The target is excinuclease ABC subunit C from Pseudomonadota.

Target sequence: MWYVYFLKLSSGDIYVGSTNDLKRRFSLHRAGQVLSTKARLPVELKSYVAVETKEHARELEIYFKSGSGKAVALKRLVRTSKPAE

Starting minibinder: SFEEVLEYYDDMLELSEDIAKKHGGNIKYIYVEAGPYFFVFEPKKEILYMARLDPELILNPEKFKEKAVPYTKKELIELVKKENQ

The predicted pose of the binder on its target:
Amino acid sequence: MWYVYFLKLSSGDIYVGSTNDLKRRFSLHRAGQVLSTKARLPVELKSYVAVETKEHARELEIYFKSGSGKAVALKRLVRTSKPAE
Amino acid sequence: SFEEVLEYYDDMLELSEDIAKKHGGNIKYIYVEAGPYFFVFEPKKEILYMARLDPELILNPEKFKEKAVPYTKKELIELVKKENQ
């Protein structure tokens, strides 16, 4: 199982990554062991999409890093509006 | 509110359909944090699972589904109707 995940960084930006071991990868981010995110700790796991293949995860990561895909992710996957009153 | 939960359901369904058509095929599930709640959407079953925030479950979607309340779209629509009476 492969995961395309979305982190909210301390800057407010959204980081997109992919992995086959989400728990391990998220722990590395939180520990400051990932160069791309360590300067913007703490990080918060907001969402992820699970797919069966690495190839599919790679395609989704590329899509969600694109301008149009990132806009979709911000609108649909990282909504901060409350679902309850 | 159940209107907001239904909105999440529709967002996840639409996103899963777009990915299936345009971005590599069918996905297994989507996990989203939404305030004090977490959702898992399973496109094949068209079920939204909802539970309160539990750190143990964030990275364990199969265990999340065992403890969460499952909703179909029909059930959410009925709950919205009751909520508005």

All structures, and every gain or loss in binding described here, are computed rather than measured.

The first round tests G24R in a binder loop, where the glycine makes a backbone hydrogen bond to the target's E59. Predicted binding is unchanged, and the starting design remains the current lead. The arginine only grazes the target's H56 and E59. It forms no salt bridge, which suggests that placing opposite charges near each other is not enough.

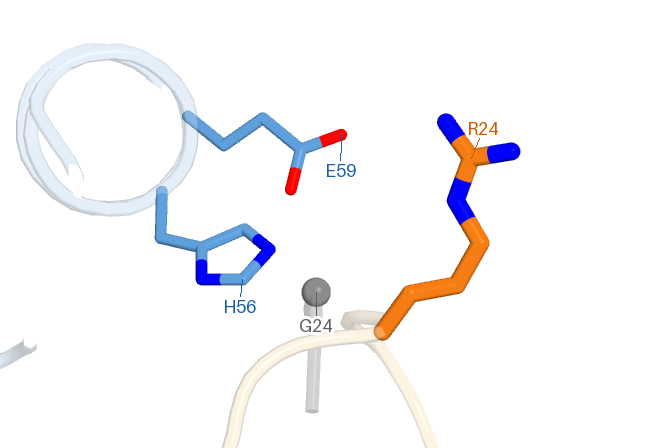
G24R beside the target's H56 and E59, with the old residue in gray, the new one in orange and target residues in blue. Dashes in these pictures mark polar contacts in a single prediction; the discussion ignores those that don't recur across predictions.

Next comes I58G in the binder's second helix, where the isoleucine rests on the target's L45 and makes a backbone hydrogen bond to its Y48. Predicted binding is improved, and the variant becomes the current lead. Glycine keeps the hydrogen bond but gives up the packing. Contacts shift elsewhere, with some lost and others gained, including binder H23 against the target's E59 and L60. Removing the side chain may let the binder settle differently, though the contacts offer no clear explanation.

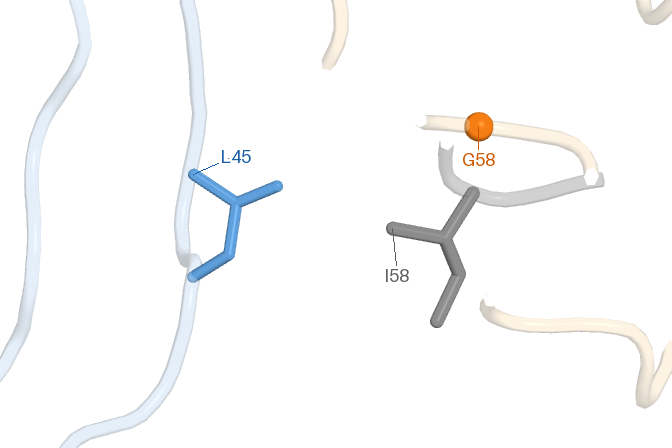
I58G next to the target's L45.

N60D alters a binder loop residue that only brushes the target's Y48. The substitution makes little difference to predicted binding and is set aside. The aspartate lies at the fringe of the target's K23 and Y48, probably too loosely engaged for its charge to matter.

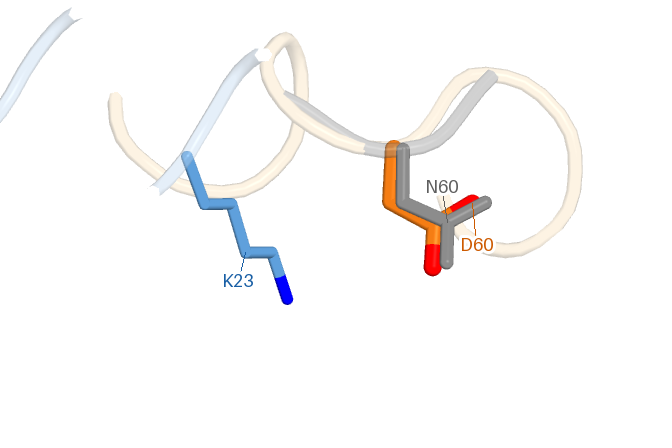
N60D with the target's K23.

I30W+V32Y enlarges two residues in the binder's first strand. I30 lightly touches the target's Y48, V49 and L77, and V32 its K46, S47 and L77. Predicted binding is sharply reduced, so the current lead stands. The tryptophan presses against the target's V49 and L77, while the tyrosine remains loosely engaged. Binder I19 and E33 lose their packing on the target's L60 and K46, respectively. The added bulk may disturb the surrounding fit, but neither substitution can be blamed alone.

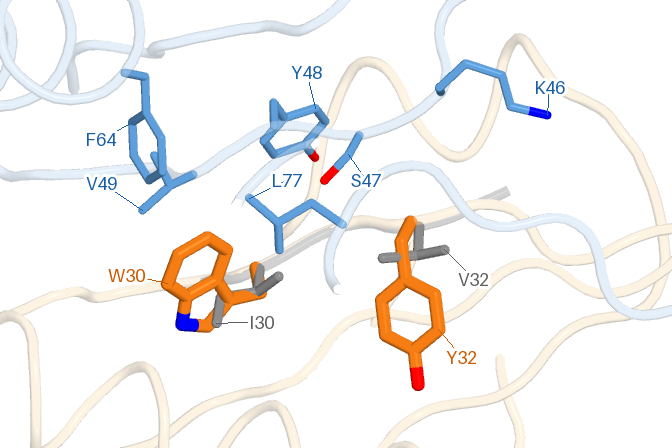
I30W+V32Y among the target's K46, S47, Y48, V49, F64 and L77.

I19F+L59A involves two binder helices. I19, in the first, lies against the target's L60 and F64, while L59, in the second, meets its L22, K23 and F26. The pair is expected to hurt binding and is dropped. The phenylalanine contacts the target's H56 and L60, the alanine reaches only its L22, and binder H23 loses packing on its L60 and Y63. Crowding at one site, lost hydrophobic contact at the other, or both could be responsible.

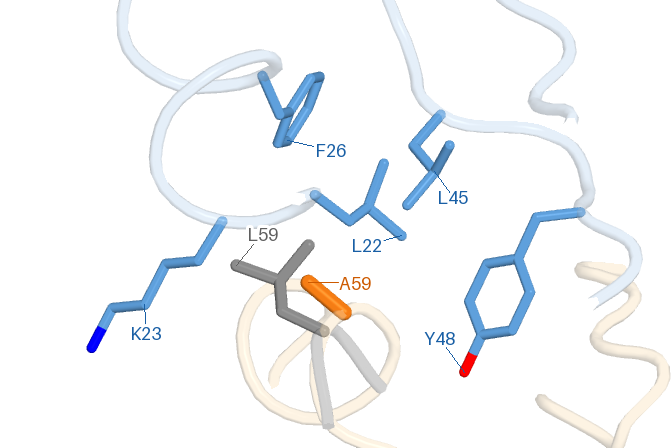
L59A facing the target's L22, K23, F26, L45 and Y48.

L59F puts an aromatic ring in place of that same leucine, beside the target's L22, K23 and F26. Predicted binding holds steady, and leucine stays. Phenylalanine keeps these partners and adds the target's L45, while binder E56 forms a salt bridge with the target's K23. Leucine may already cover the useful part of this patch.

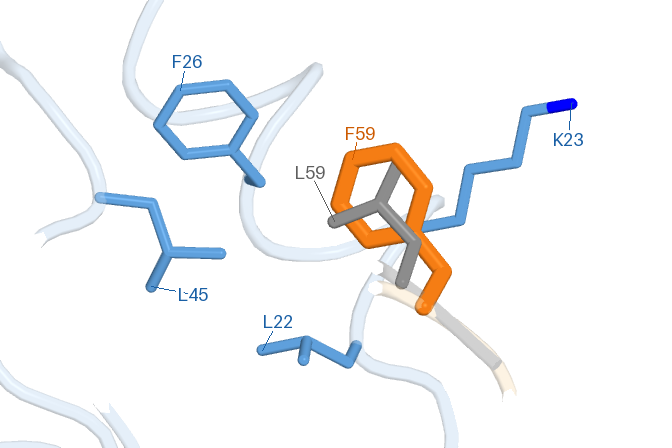
L59F with the target's L22, K23, F26 and L45.

In E7D+L59M, the leucine on that patch becomes methionine, and the first-helix glutamate that pairs with the target's R79 is shortened. Together they leave predicted binding about where it was, and neither is kept. The aspartate loses the salt bridge, methionine preserves the leucine's contacts, and binder E56 again pairs with the target's K23. The patch seems to accept several sizeable hydrophobic side chains, although opposing effects could be cancelling here.

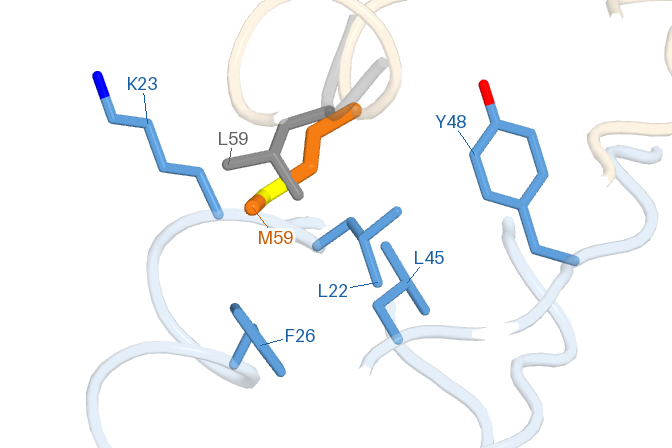
L59M near the target's L22, K23, F26, L45 and Y48.

E14Q removes the charge from a glutamate in the binder's first helix that forms a salt bridge with the target's R76. No appreciable change in binding is predicted, so the glutamate remains. Glutamine lies against the arginine without an ion pair, and the bridge from binder E7 to the target's R79 also disappears. These bridges may contribute little, as is common where water competes for charged groups.

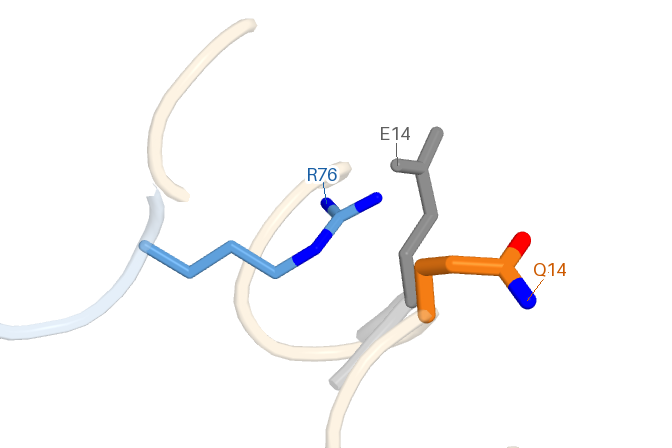
E14Q beside the target's R76.

A turn further along the helix, D18E lengthens a binder residue that has no consistent target contact. Predicted binding is unchanged, and the substitution is not retained. The glutamate reaches the target's R76 to make a salt bridge, but binder E7 loses its bridge to the target's R79. One ion pair may simply be traded for another.

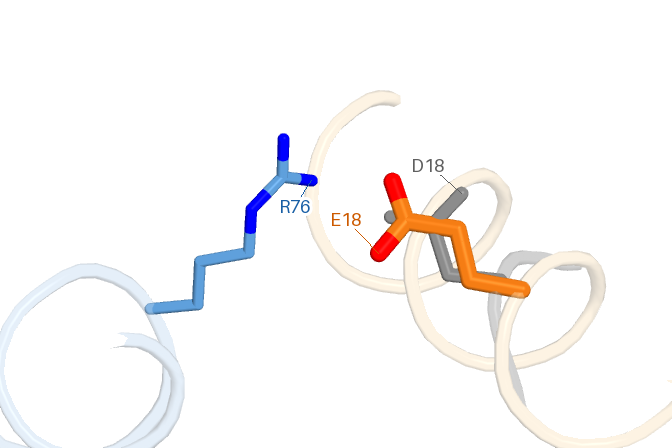
D18E and the target's R76.

L15F, also in the binder's first helix, replaces a leucine nestled against the target's R76 and L77. It is expected neither to help nor to hurt, and the current lead is kept. The ring retains both partners and extends to the target's V49, F64 and V72, while binder E7 again loses its salt bridge. There appears to be room for a larger residue, but the contacts do not explain why filling it brings no gain.

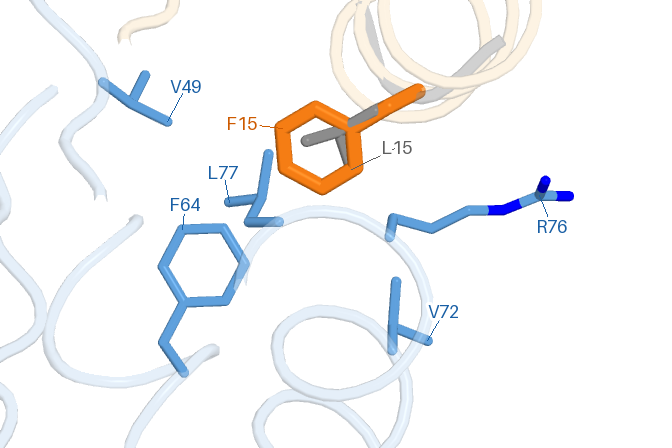
L15F amid the target's V49, F64, V72, R76 and L77.

G25I adds a branched side chain to a binder loop, at a glycine that just skims the target's H56. This round improves predicted binding, and G25I joins I58G in the current lead. The isoleucine fits against the target's V51, H56, E59 and L60. Binder I30 also gains packing on the target's V49, while binder H23 loses it on the target's E59. The likely benefit is burial of a partly hydrophobic surface that glycine cannot cover.

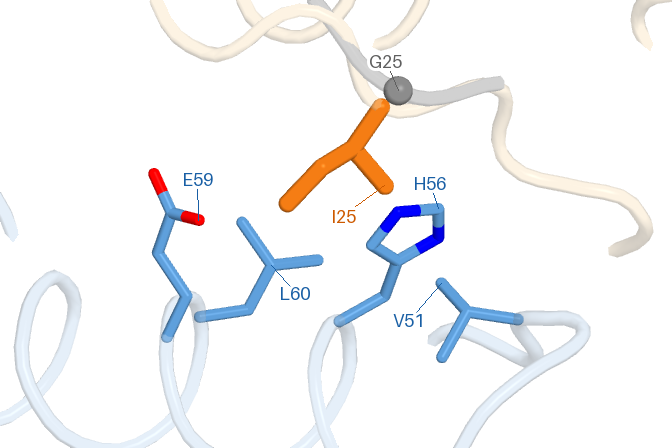
G25I with the target's V51, H56, E59 and L60.

E4L+E56D changes two binder glutamates. E4, in the first helix, rests on the target's P83 and hydrogen-bonds to the backbone of its A84, whereas E56, in the second, has no stable partner on the target. Predicted binding is improved, and both substitutions are carried forward. The leucine makes only glancing contact with the target's R79 and K82, as does the aspartate with its R30. These contacts do not account for the gain, and the round cannot show which substitution supplies it.

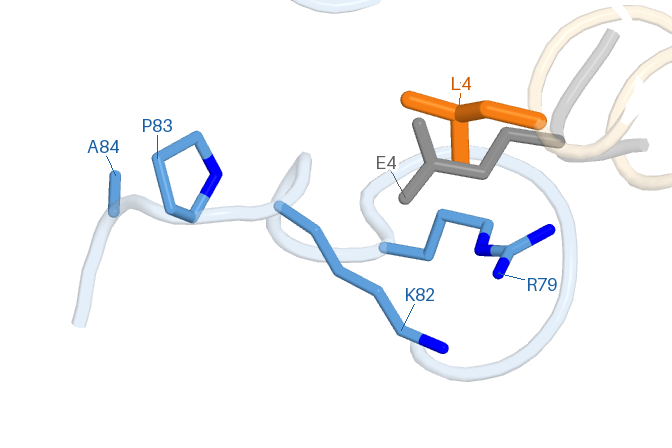
E4L near the target's R79, K82, P83 and A84.

A34S adds a hydroxyl in the binder's first strand, where the alanine brushes the target's S81. With predicted binding unchanged, alanine stays. Serine makes only faint contact with the target's T80, K82 and P83, and apparently finds no firm hydrogen-bond partner in this tail.

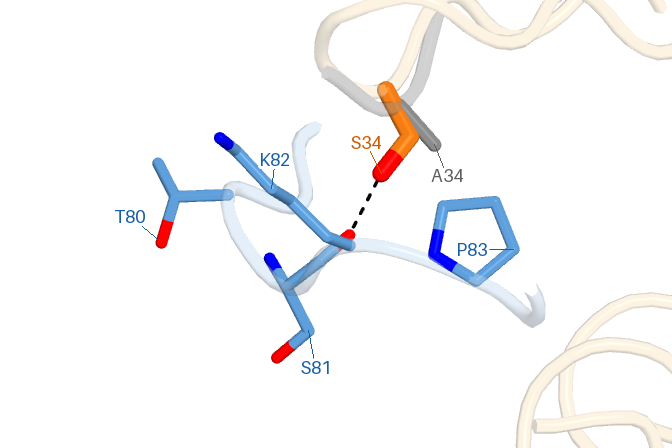
A34S alongside the target's T80, S81, K82 and P83.

N26D introduces a negative charge at a binder loop position in slight contact with the target's V51. The predicted effect on binding is neutral, and the variant is set aside. Aspartate is just as marginal a partner, although binder K28 and V32 gain packing on the target's V51 and L77, respectively. The side chain probably lies too far outside the interface to matter.

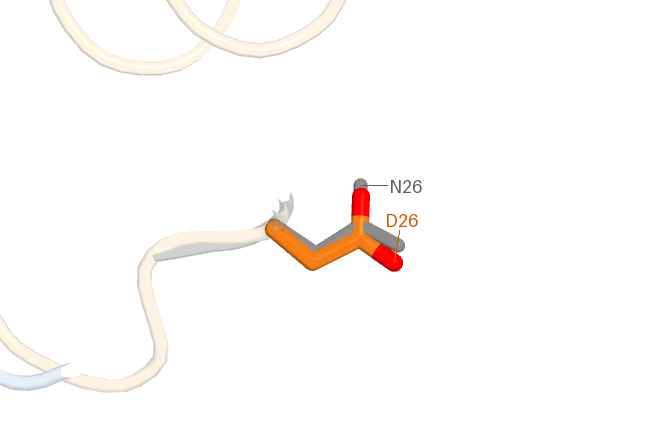
N26D, with no target residue close enough to be drawn.

L4F+D10E returns to the binder's first helix, where L4 grazes the target's R79 and K82 and D10 makes no lasting contact. Predicted binding stays level, leaving the current lead in place. Neither new side chain engages the target consistently, which plausibly explains the lack of effect.

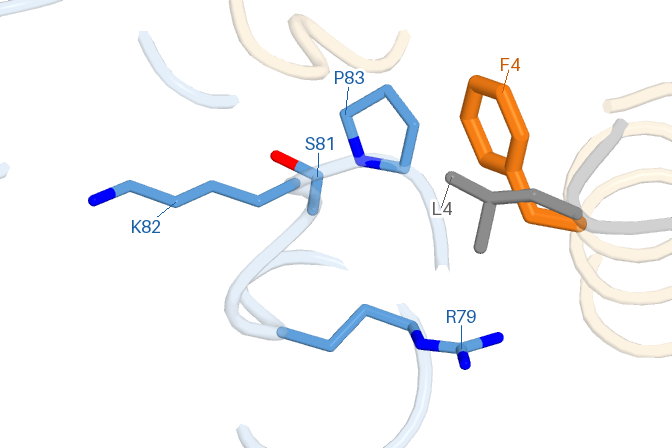
L4F with the target's R79, S81, K82 and P83.

H23R+V32F pairs substitutions in the binder's first helix and first strand. H23 hydrogen-bonds to the target's E59 and leans on its L60 and Y63, while V32 lightly touches its K46, S47 and L77. Binding is predicted to be much the same, and neither is adopted. Arginine forms a salt bridge with the target's E59 and still meets its Y63, but the phenylalanine stays peripheral. Among other shifts, binder Y31 gains a backbone hydrogen bond to the target's S47, and binder E33 loses its backbone pairing with the target's K46. Gains and losses may offset each other.

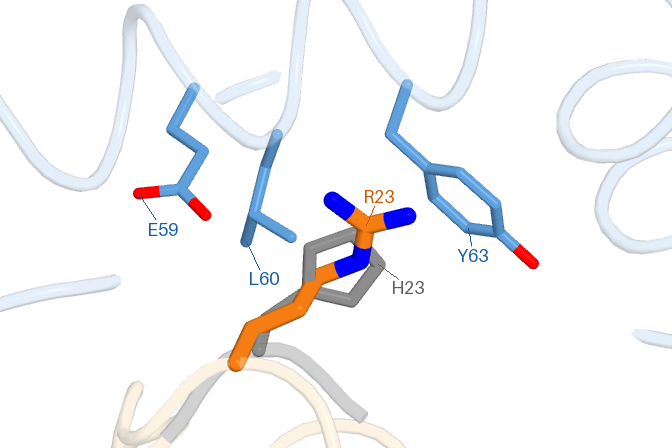
H23R beside the target's E59, L60 and Y63.

Y31V replaces a tyrosine in the binder's first strand that lies across the target's L45, S47 and Y48 and pairs backbone to backbone with that Y48. Predicted binding is reduced, so tyrosine is retained. Valine preserves the backbone bond but packs only against the target's Y48, and binder H23 and I25 lose some packing too. Although valine generally suits strands, it probably cannot replace the broad surface of the aromatic ring.

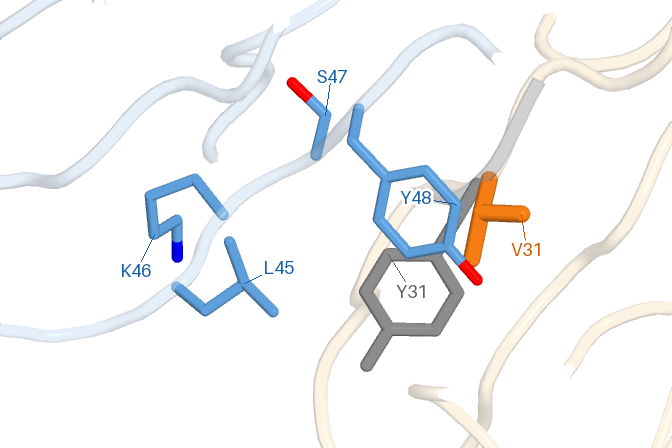
Y31V opposite the target's L45, K46, S47 and Y48.

E3K+E66K reverses two charges in the binder's first and third helices, at positions with no persistent target contact. Predicted binding is unaffected, and the pair is not kept. Neither lysine finds a steady partner on the target, so these charges are probably too remote to influence the interface.

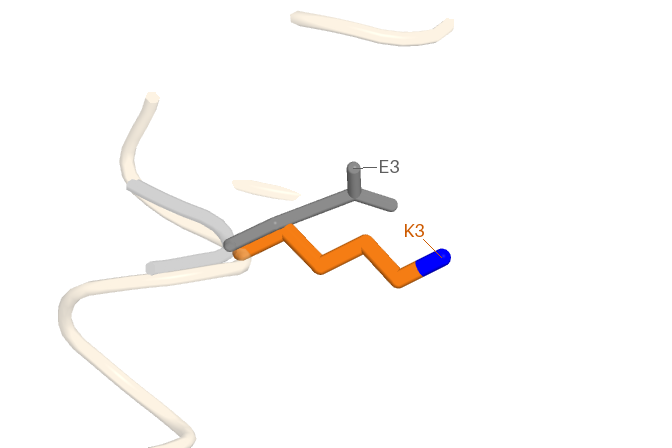
E3K, with no target residue near enough to be shown.

The best design overall carries E4L+G25I+E56D+I58G. Its predicted binding is greatly improved over the start, and its interface is modelled with confidence.

Final sequence: SFELVLEYYDDMLELSEDIAKKHGINIKYIYVEAGPYFFVFEPKKEILYMARLDPDLGLNPEKFKEKAVPYTKKELIELVKKENQ

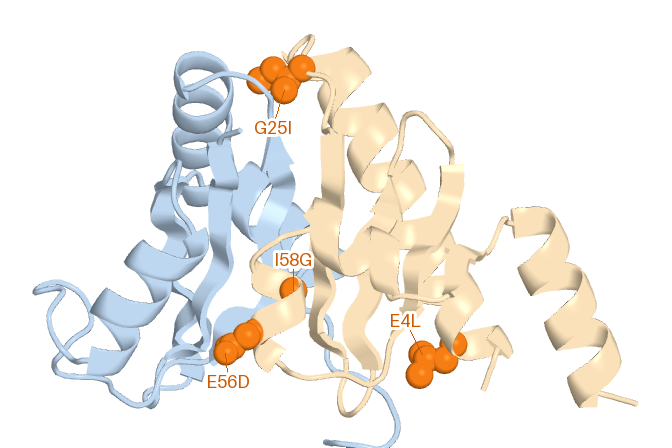
The final complex, with the target in pale blue, the binder in pale orange and the side chains that differ from the start as orange spheres.

For this target, the predictions favor a paired strand flanked by hydrophobic contacts. Binder K28, Y29, Y31 and E33 make backbone hydrogen bonds along the target's K46, Y48 and A50, and tyrosine is preferred to valine at binder position 31. Beside the strand, binder L15 meets the target's L77, and binder I19 and H23 cover its L60 and Y63. Isoleucine is favored over glycine at binder position 25, where it reaches the target's V51, H56, E59 and L60. At position 58, by contrast, glycine fares better than isoleucine. Position 59 suits a sizeable hydrophobic residue, such as leucine, phenylalanine or probably methionine, against the target's L22, K23 and F26.

Acidic binder residues at 7, 11 and 14 complement the target's R76 and R79, although position 14 tolerates glutamine and a new salt bridge from position 18 brings no predicted gain. Leucine at 4 and aspartate at 56 are favored as a pair, for unclear reasons, while the other peripheral substitutions matter little. The predictions argue against trading the binder's Y31 ring for a small side chain, against combining phenylalanine at 19 with alanine at 59, and most strongly against placing bulky aromatics at both 30 and 32.